The target is the phage gp6-like head-tail connector protein from Lactobacillaceae.

Target sequence: MAESLITDEMVAEFKAHMHITHSREDPYLRGLLETSAAAVMAITNDKALTDKRVVELVYQRARYAYNDQLEWFDANFQSMLMNLAIENYEGVPDQDNE

Starting nanobody sequence: QVQLVESGGGLVQAGGSLRLSCAASGFTISRFRGHWYRQAPGKEREWVAAISKNGRETHYADSVKGRFTISRDNAKNTVYLQMNSLKPEDTAVYYCNVKYNSFYEPGTEYWGQGTQVTVSA

Backbone model:
Amino acid sequence: MAESLITDEMVAEFKAHMHITHSREDPYLRGLLETSAAAVMAITNDKALTDKRVVELVYQRARYAYNDQLEWFDANFQSMLMNLAIENYEGVPDQDNE
Amino acid sequence: QVQLVESGGGLVQAGGSLRLSCAASGFTISRFRGHWYRQAPGKEREWVAAISKNGRETHYADSVKGRFTISRDNAKNTVYLQMNSLKPEDTAVYYCNVKYNSFYEPGTEYWGQGTQVTVSA
Repeated sequence: MAESLITDEMVAEFKAHMHITHSREDPYLRGLLETSAAAVMAITNDKALTDKRVVELVYQRARYAYNDQLEWFDANFQSMLMNLAIENYEGVPDQDNE
Repeated sequence: QVQLVESGGGLVQAGGSLRLSCAASGFTISRFRGHWYRQAPGKEREWVAAISKNGRETHYADSVKGRFTISRDNAKNTVYLQMNSLKPEDTAVYYCNVKYNSFYEPGTEYWGQGTQVTVSA
């Protein structure tokens, strides 16, 4: 938990989705992505942030936070979050599904 | 007249504390995200902290995490920055910035004129 899973490439990809062309807020945007990754990974039980569907949910949560609409994120993405959580219940690398 | 006015800057010894205030007049900050930036002599302006419009989410630059706390009081139309464990490297002009963003249109932002913080060794 000490090191961030958010890469410079992820920040750049998020900025492209948001149509942000300046770098003035990059550390702030990284913070939004970090908080959003922690929240989405906890809900979906994702451990590595390599599933593109999880990454897209992270970007969506960060977008909602950036626009001060975060209270709408869970409701709007509930189905996708729950489907990933169910799928990942058995899929951790060291799981005990025997 | 629309303005943001920072206050609370000054000279402080390393290890000391200061509390900056950013008071808005001519508009209501409750719909705006709050930010603090700083600019040291000869350096580019850098982002320091952010707070969501309802105050529930805060974010900090790595250089100030654990030492600075951003807060707001929407009833007083004010954003704050509590600065603890100050270091000489924190010496800068501190600027308040508030932004309104929307999914559908360009946002609005306002800047203060800045307040000087000087931290002596």

Nothing here was measured: all structures and all effects on binding are a model's predictions.

Q: What does S52N/K99Q/S102T do to the starting nanobody?

A: It is predicted to be strongly deleterious, and the variant cannot be placed reliably on the target. In the binder's CDR3, K99 formed a salt bridge with target E25, although it also lay near the like-charged target R24. Binder S52 had no lasting contact, and S102 only grazed target N67. Losing the salt bridge is a plausible cause, but the mutations are not separated.

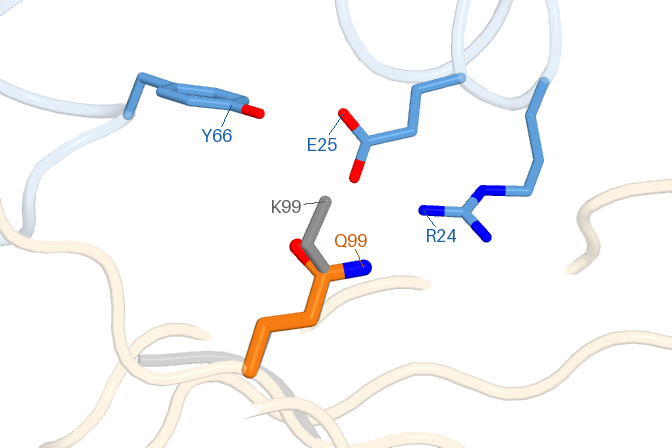
K99Q overlaid on the earlier pose near target R24, E25 and Y66, with the old side chain gray, the new one orange and target residues blue. The close-ups each come from a single predicted structure, whose polar contacts are dashed; the description keeps to bonds found in a majority of the models.

Q: How does the starting design respond to T58I in CDR2?

A: The mutation is computed to be favorable and gives the new running best. Neither threonine nor isoleucine holds a contact with the target, but the neighboring binder E57 now rests against target L70. The benefit may be indirect, through a small adjustment of the loop.

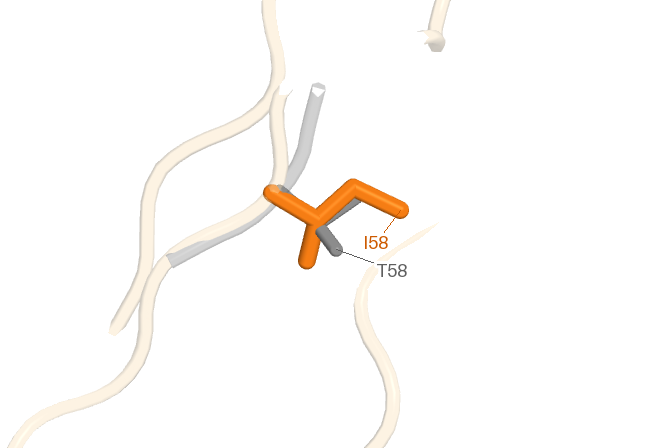
T58I, with no target residue near enough to draw.

Q: With I58 in place, what comes of Y100L/N101R in CDR3?

A: The pair is predicted to diminish binding sharply, leaving no dependable pose. Binder N101 lay against target Y66 and N67, while Y100 had no regular partner. Either mutation, or their combination, could be responsible.

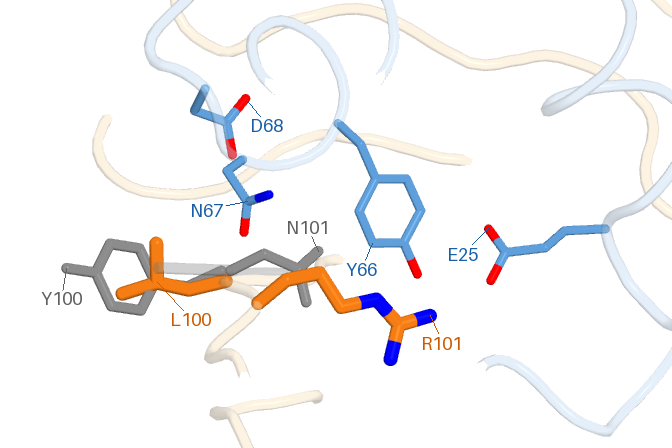
Y100L/N101R overlaid on the earlier pose, with target E25, Y66, N67 and D68.

Q: What is the effect of F103L in CDR3?

A: It is predicted to be highly damaging, and the binding position becomes uncertain. The binder's phenylalanine sat against target R63, Y64, N67 and Q69. Leucine is also hydrophobic but lacks the broad ring, which this particular design may depend on.

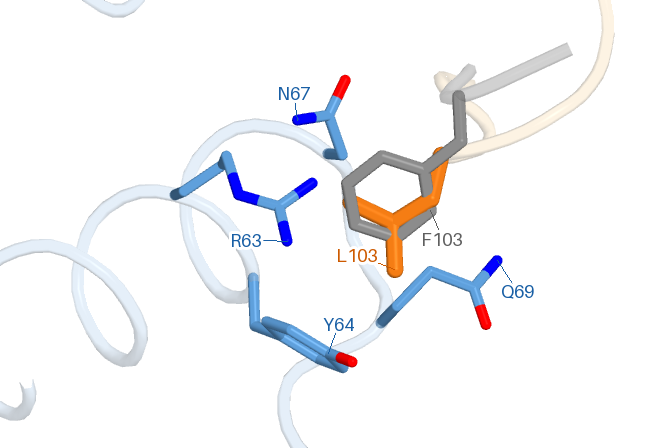
F103L beside target R63, Y64, N67 and Q69.

Q: How does R33H/K53Y, in CDR1 and CDR2, fare?

A: It is computed to be very unfavorable, with no convincing complex. In the running best, binder R33 hydrogen-bonds to target Y28 and the backbone of Y66, packs against both, and forms a salt bridge with target D68. Binder K53 touches D68 and hydrogen-bonds to its backbone. Removing both positive charges beside this acidic residue may explain the result.

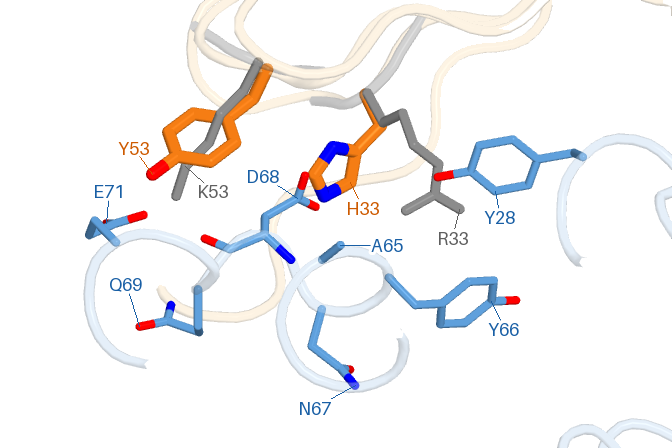
R33H/K53Y overlaid on the earlier pose, with target Y28, Y66, D68 and E71 among the residues drawn.

Q: What about R31E/R33H/K99E, spanning CDR1 and CDR3?

A: This variant is predicted to be severely deleterious and finds no clear pose. Binder R31 had no stable contact, but R33 paired with target D68 and K99 with target E25. A glutamate at 99 would face another carboxylate, so repulsion probably adds to the loss of those salt bridges.

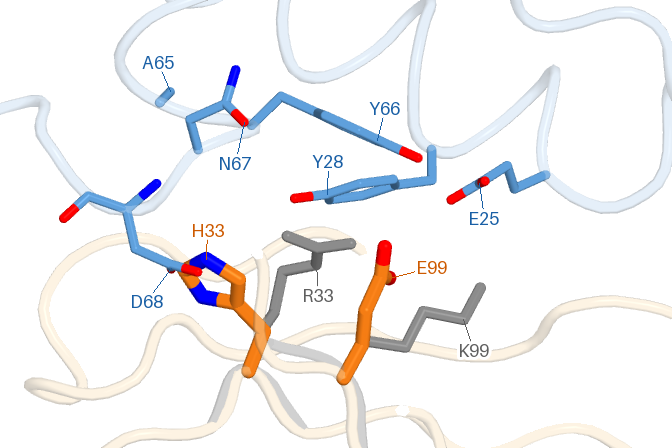
R33H and K99E overlaid on the earlier pose, near target E25, Y28, Y66 and D68.

Q: What happens with F103V?

A: Binding is predicted to diminish greatly, and the pose is unresolved. Valine is short and branches close to the backbone, so it probably cannot cover the patch of target R63, Y64, N67 and Q69 as the ring did.

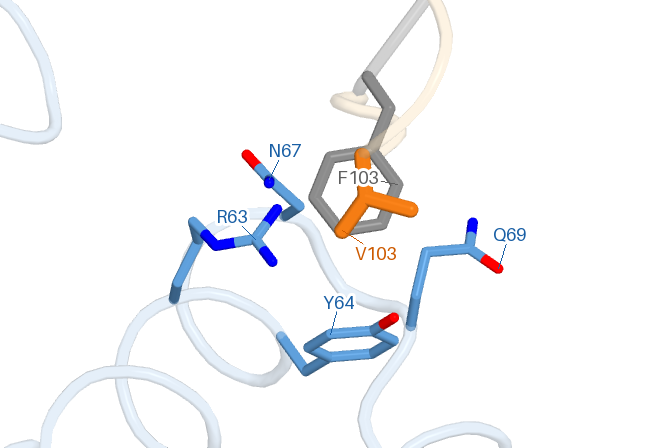
F103V with target R63, Y64, N67 and Q69.

Q: What does R56G/N101R, in CDR2 and CDR3, do?

A: It is predicted to boost binding and becomes the running best. Binder position 56 stays off the target with either residue. R101 keeps the asparagine's packing against target Y66 and N67, adds a hydrogen bond to the Y66 backbone, and uses its own backbone to bond to target D68.

Elsewhere, binder framework Y37 gains a hydrogen bond to target E25, and binder K53 gains a salt bridge to target E71. Packing is lost between binder R33 and target Y66, and between binder K53 and target D68. A long hydrogen-bond donor seems to suit this site, but N101R also appeared in the unfavorable pair with Y100L, so it cannot take sole credit.

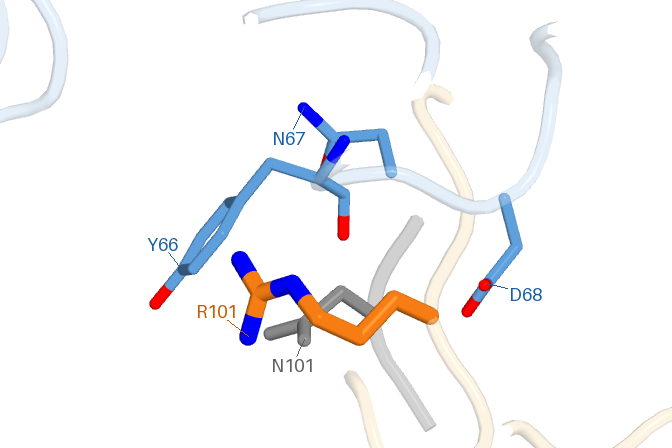
N101R beside target Y66, N67 and D68.

Q: On the design carrying G56, I58 and R101, how does K53D/Y100A/F103Q fare?

A: It is predicted to be very damaging, with no trustworthy pose. Aspartate replaces the binder lysine that engaged target D68 and E71, putting acid beside acid. Glutamine replaces the ring that covered target R63, Y64, N67 and Q69, and alanine a tyrosine that only brushed D68. Any of these could contribute.

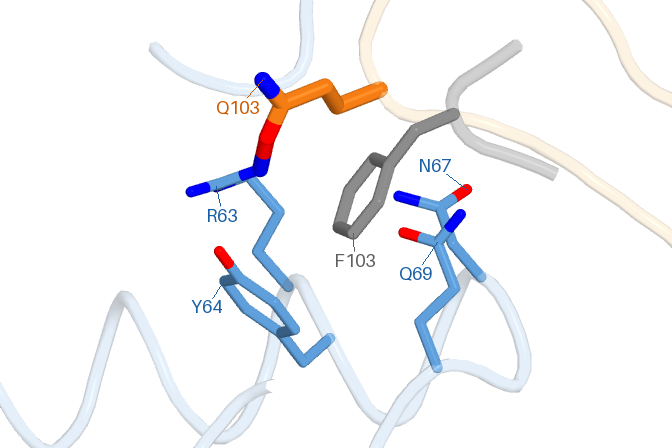
F103Q with target R63, Y64, N67 and Q69.

Q: What follows from R33F/K99Y?

A: The result is computed to be strongly unfavorable, and the binder has no settled placement. Neither aromatic residue can reproduce the salt bridges from binder R33 to target D68 and from binder K99 to target E25. Bulky, uncharged rings may be a poor match for these acidic partners.

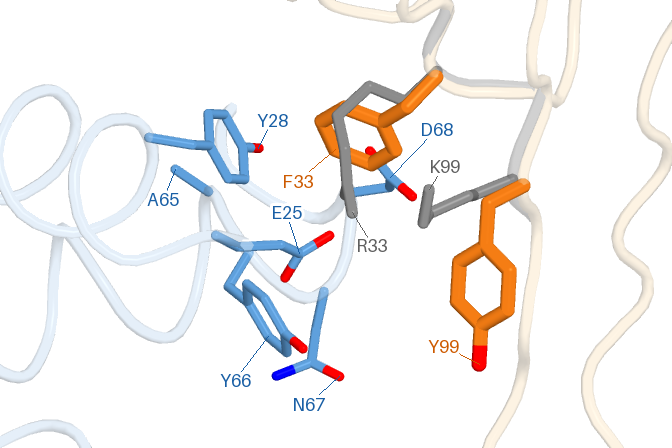
R33F/K99Y overlaid on the earlier pose, near target E25, Y28, Y66 and D68.

Q: What is the outcome of R33Q/K53R/R101N?

A: A steep drop in binding is predicted, again without a reliable complex. Binder position 53 stays positive, but 33 loses the charge that paired with target D68. Position 101 returns to asparagine, which made no hydrogen bond to the target Y66 backbone in earlier designs. These losses may compound one another.

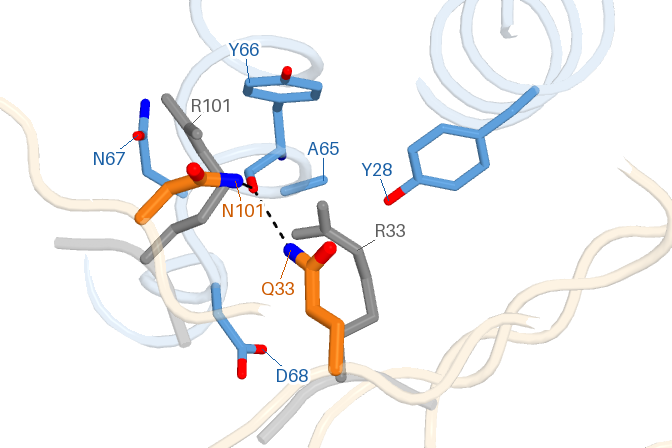
R33Q and R101N near target Y28, Y66, N67 and D68.

Q: What does R33T do by itself?

A: It is predicted to be markedly deleterious, although a pose is retained. Threonine hydrogen-bonds to target D68 but gives up the arginine's salt bridge there, along with its contacts to target Y28 and the Y66 backbone. Binder K53 regains packing on D68, and binder R101 shifts its hydrogen bond from the backbone of Y66 to the side chain. In this setting, those adjustments apparently do not compensate.

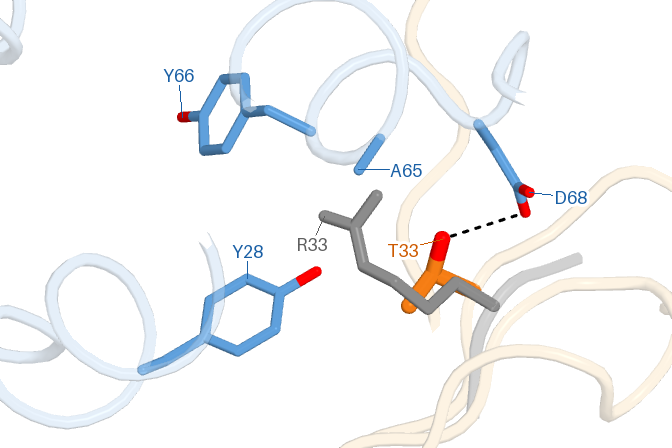
R33T with target Y28, A65, Y66 and D68.

Q: What does F103L do now that the binder carries G56 and R101?

A: It is predicted to be neutral, and the running best keeps F103. Leucine touches target R63, Y64, N67 and Q69 just as phenylalanine did. The binder K53 salt bridge to target E71 is lost, as is the R101 bond to the target Y66 backbone. The contrast with the earlier F103L variant suggests that R56G/N101R makes the interface less dependent on the ring.

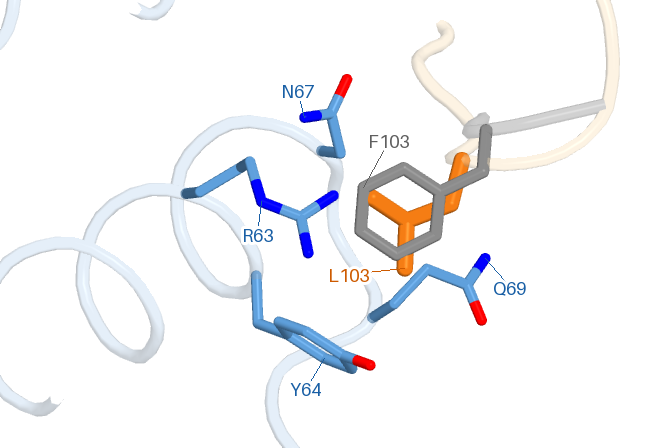
F103L beside target R63, Y64, N67 and Q69.

Q: How does S102I/F103N in CDR3 turn out?

A: It is computed to be highly unfavorable, with no well-defined pose. Binder S102 only skimmed target N67 and Q69, and isoleucine adds bulk there. Asparagine at 103 is small and polar, so it probably forfeits the packing that phenylalanine or leucine supplied, though its effect is not isolated.

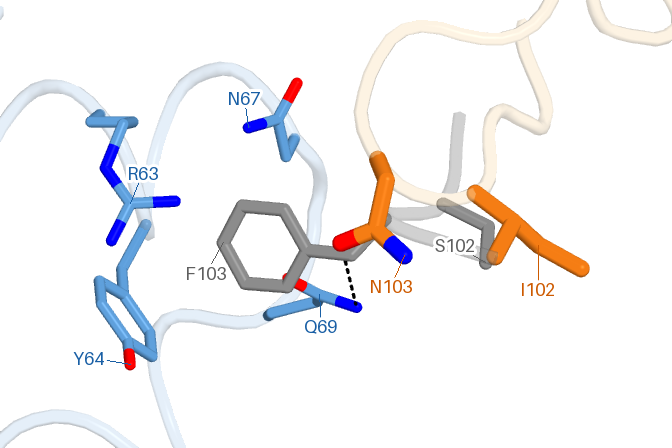
S102I/F103N with target R63, Y64, N67 and Q69.

Q: What results from H59D/R101V/S102Y?

A: These mutations are predicted to diminish binding heavily, and no credible complex emerges. Binder H59, in CDR2, lay along a target helix at Y28, G31, L32 and T35, a largely nonpolar surface that seems ill suited to aspartate. Valine cannot make the R101 side chain's hydrogen bond to target Y66, and tyrosine may crowd target N67 and Q69.

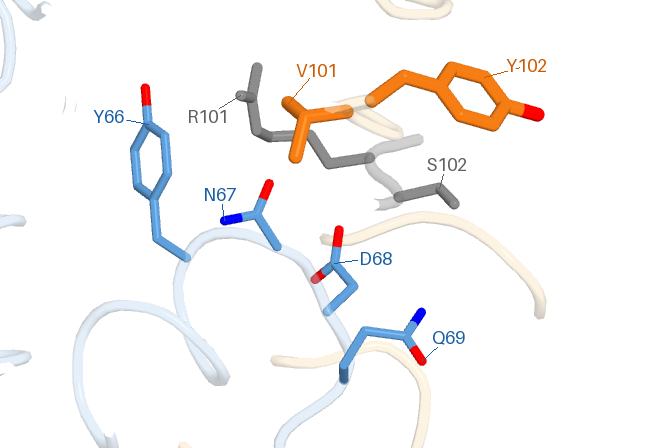
R101V and S102Y overlaid on the earlier pose, with target Y66, N67, D68 and Q69.

Q: What is the effect of Y100G?

A: It is predicted to be severely damaging, leaving the pose in doubt. Binder Y100 had only a glancing contact with target D68, which hardly explains the loss. Glycine may make CDR3 too flexible to hold its neighbors K99 and R101 in place.

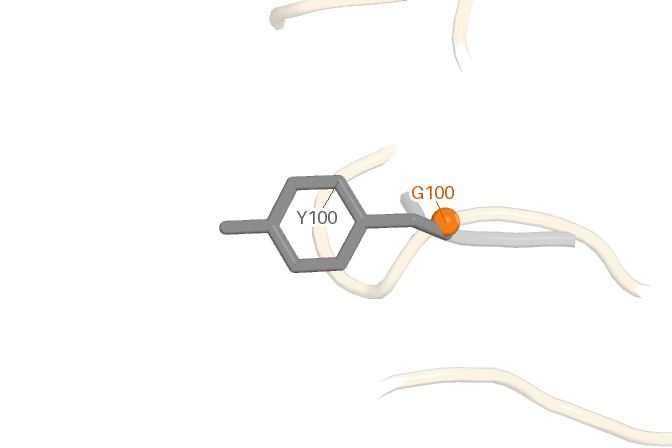
Y100G overlaid on the earlier pose, with no target residue in range.

Q: What does R33T/Y100L/Y104T, across CDR1 and CDR3, do?

A: The combination is predicted to be advantageous and becomes the running best. Binder T33 again trades the arginine's contacts for a hydrogen bond to target D68, while L100 and T104 make no lasting target contact. Binder K53 gains packing on D68 and a hydrogen bond to it from its own backbone. Binder R101 gains a salt bridge to target E25.

Since R33T alone was strongly deleterious, the CDR3 mutations evidently change its setting, perhaps by letting R101 reach E25. Their individual roles remain unknown.

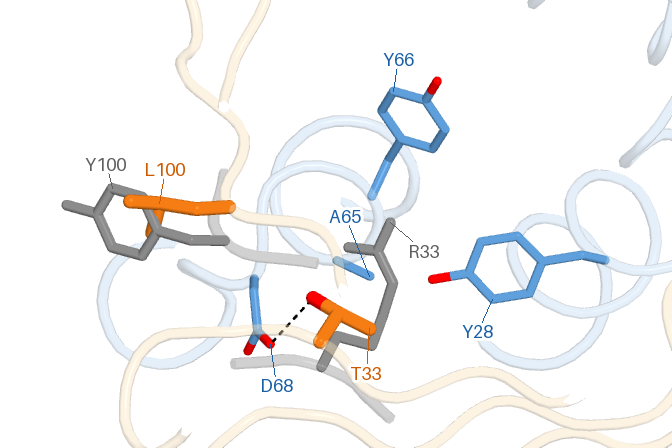
R33T and Y100L with target Y28, A65, Y66 and D68.

That variant is the best overall, carrying R33T/R56G/T58I/Y100L/N101R/Y104T. It is predicted to bind far better than the starting design, with moderate confidence in the modelled interface.

Final nanobody sequence: QVQLVESGGGLVQAGGSLRLSCAASGFTISRFTGHWYRQAPGKEREWVAAISKNGGEIHYADSVKGRFTISRDNAKNTVYLQMNSLKPEDTAVYYCNVKLRSFTEPGTEYWGQGTQVTVSA

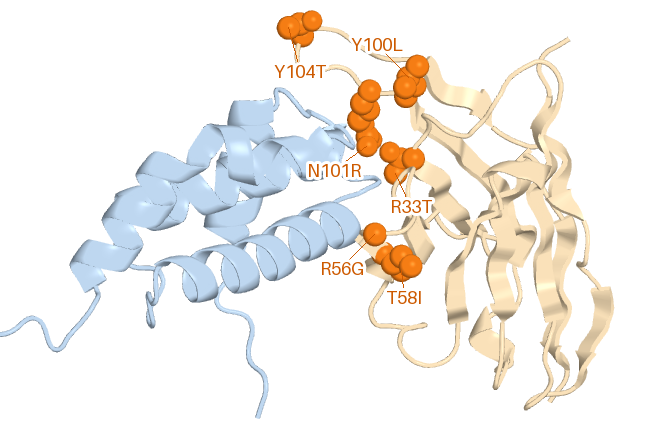
The final complex, with the target pale blue, the binder pale orange and side chains that differ from the start as orange spheres.

The predictions favor a binder that meets this target's acidic residues with positive charges and hydrogen-bond donors. Binder K99, R101 and Y37 serve target E25, K53 serves target D68 and E71, and T33 bonds to D68. R101 also packs against target Y66 and N67.

They also favor aromatic or nonpolar cover for the target's helices. Binder H35, W47, A50 and H59 surround target Y28, though mostly without being tested by mutation. Position 103 wants a large hydrophobic side chain against target R63, Y64, N67 and Q69, with phenylalanine the safer choice and leucine tolerated in only one background.

Valine at 103 and glycine at 100 are best avoided. Acids at 53, 59 or 99 and polar residues at 103 also look unpromising, although they were tried only in combinations. Position 33 favors arginine unless CDR3 changes with it, so mutations there should be judged together with those in CDR3.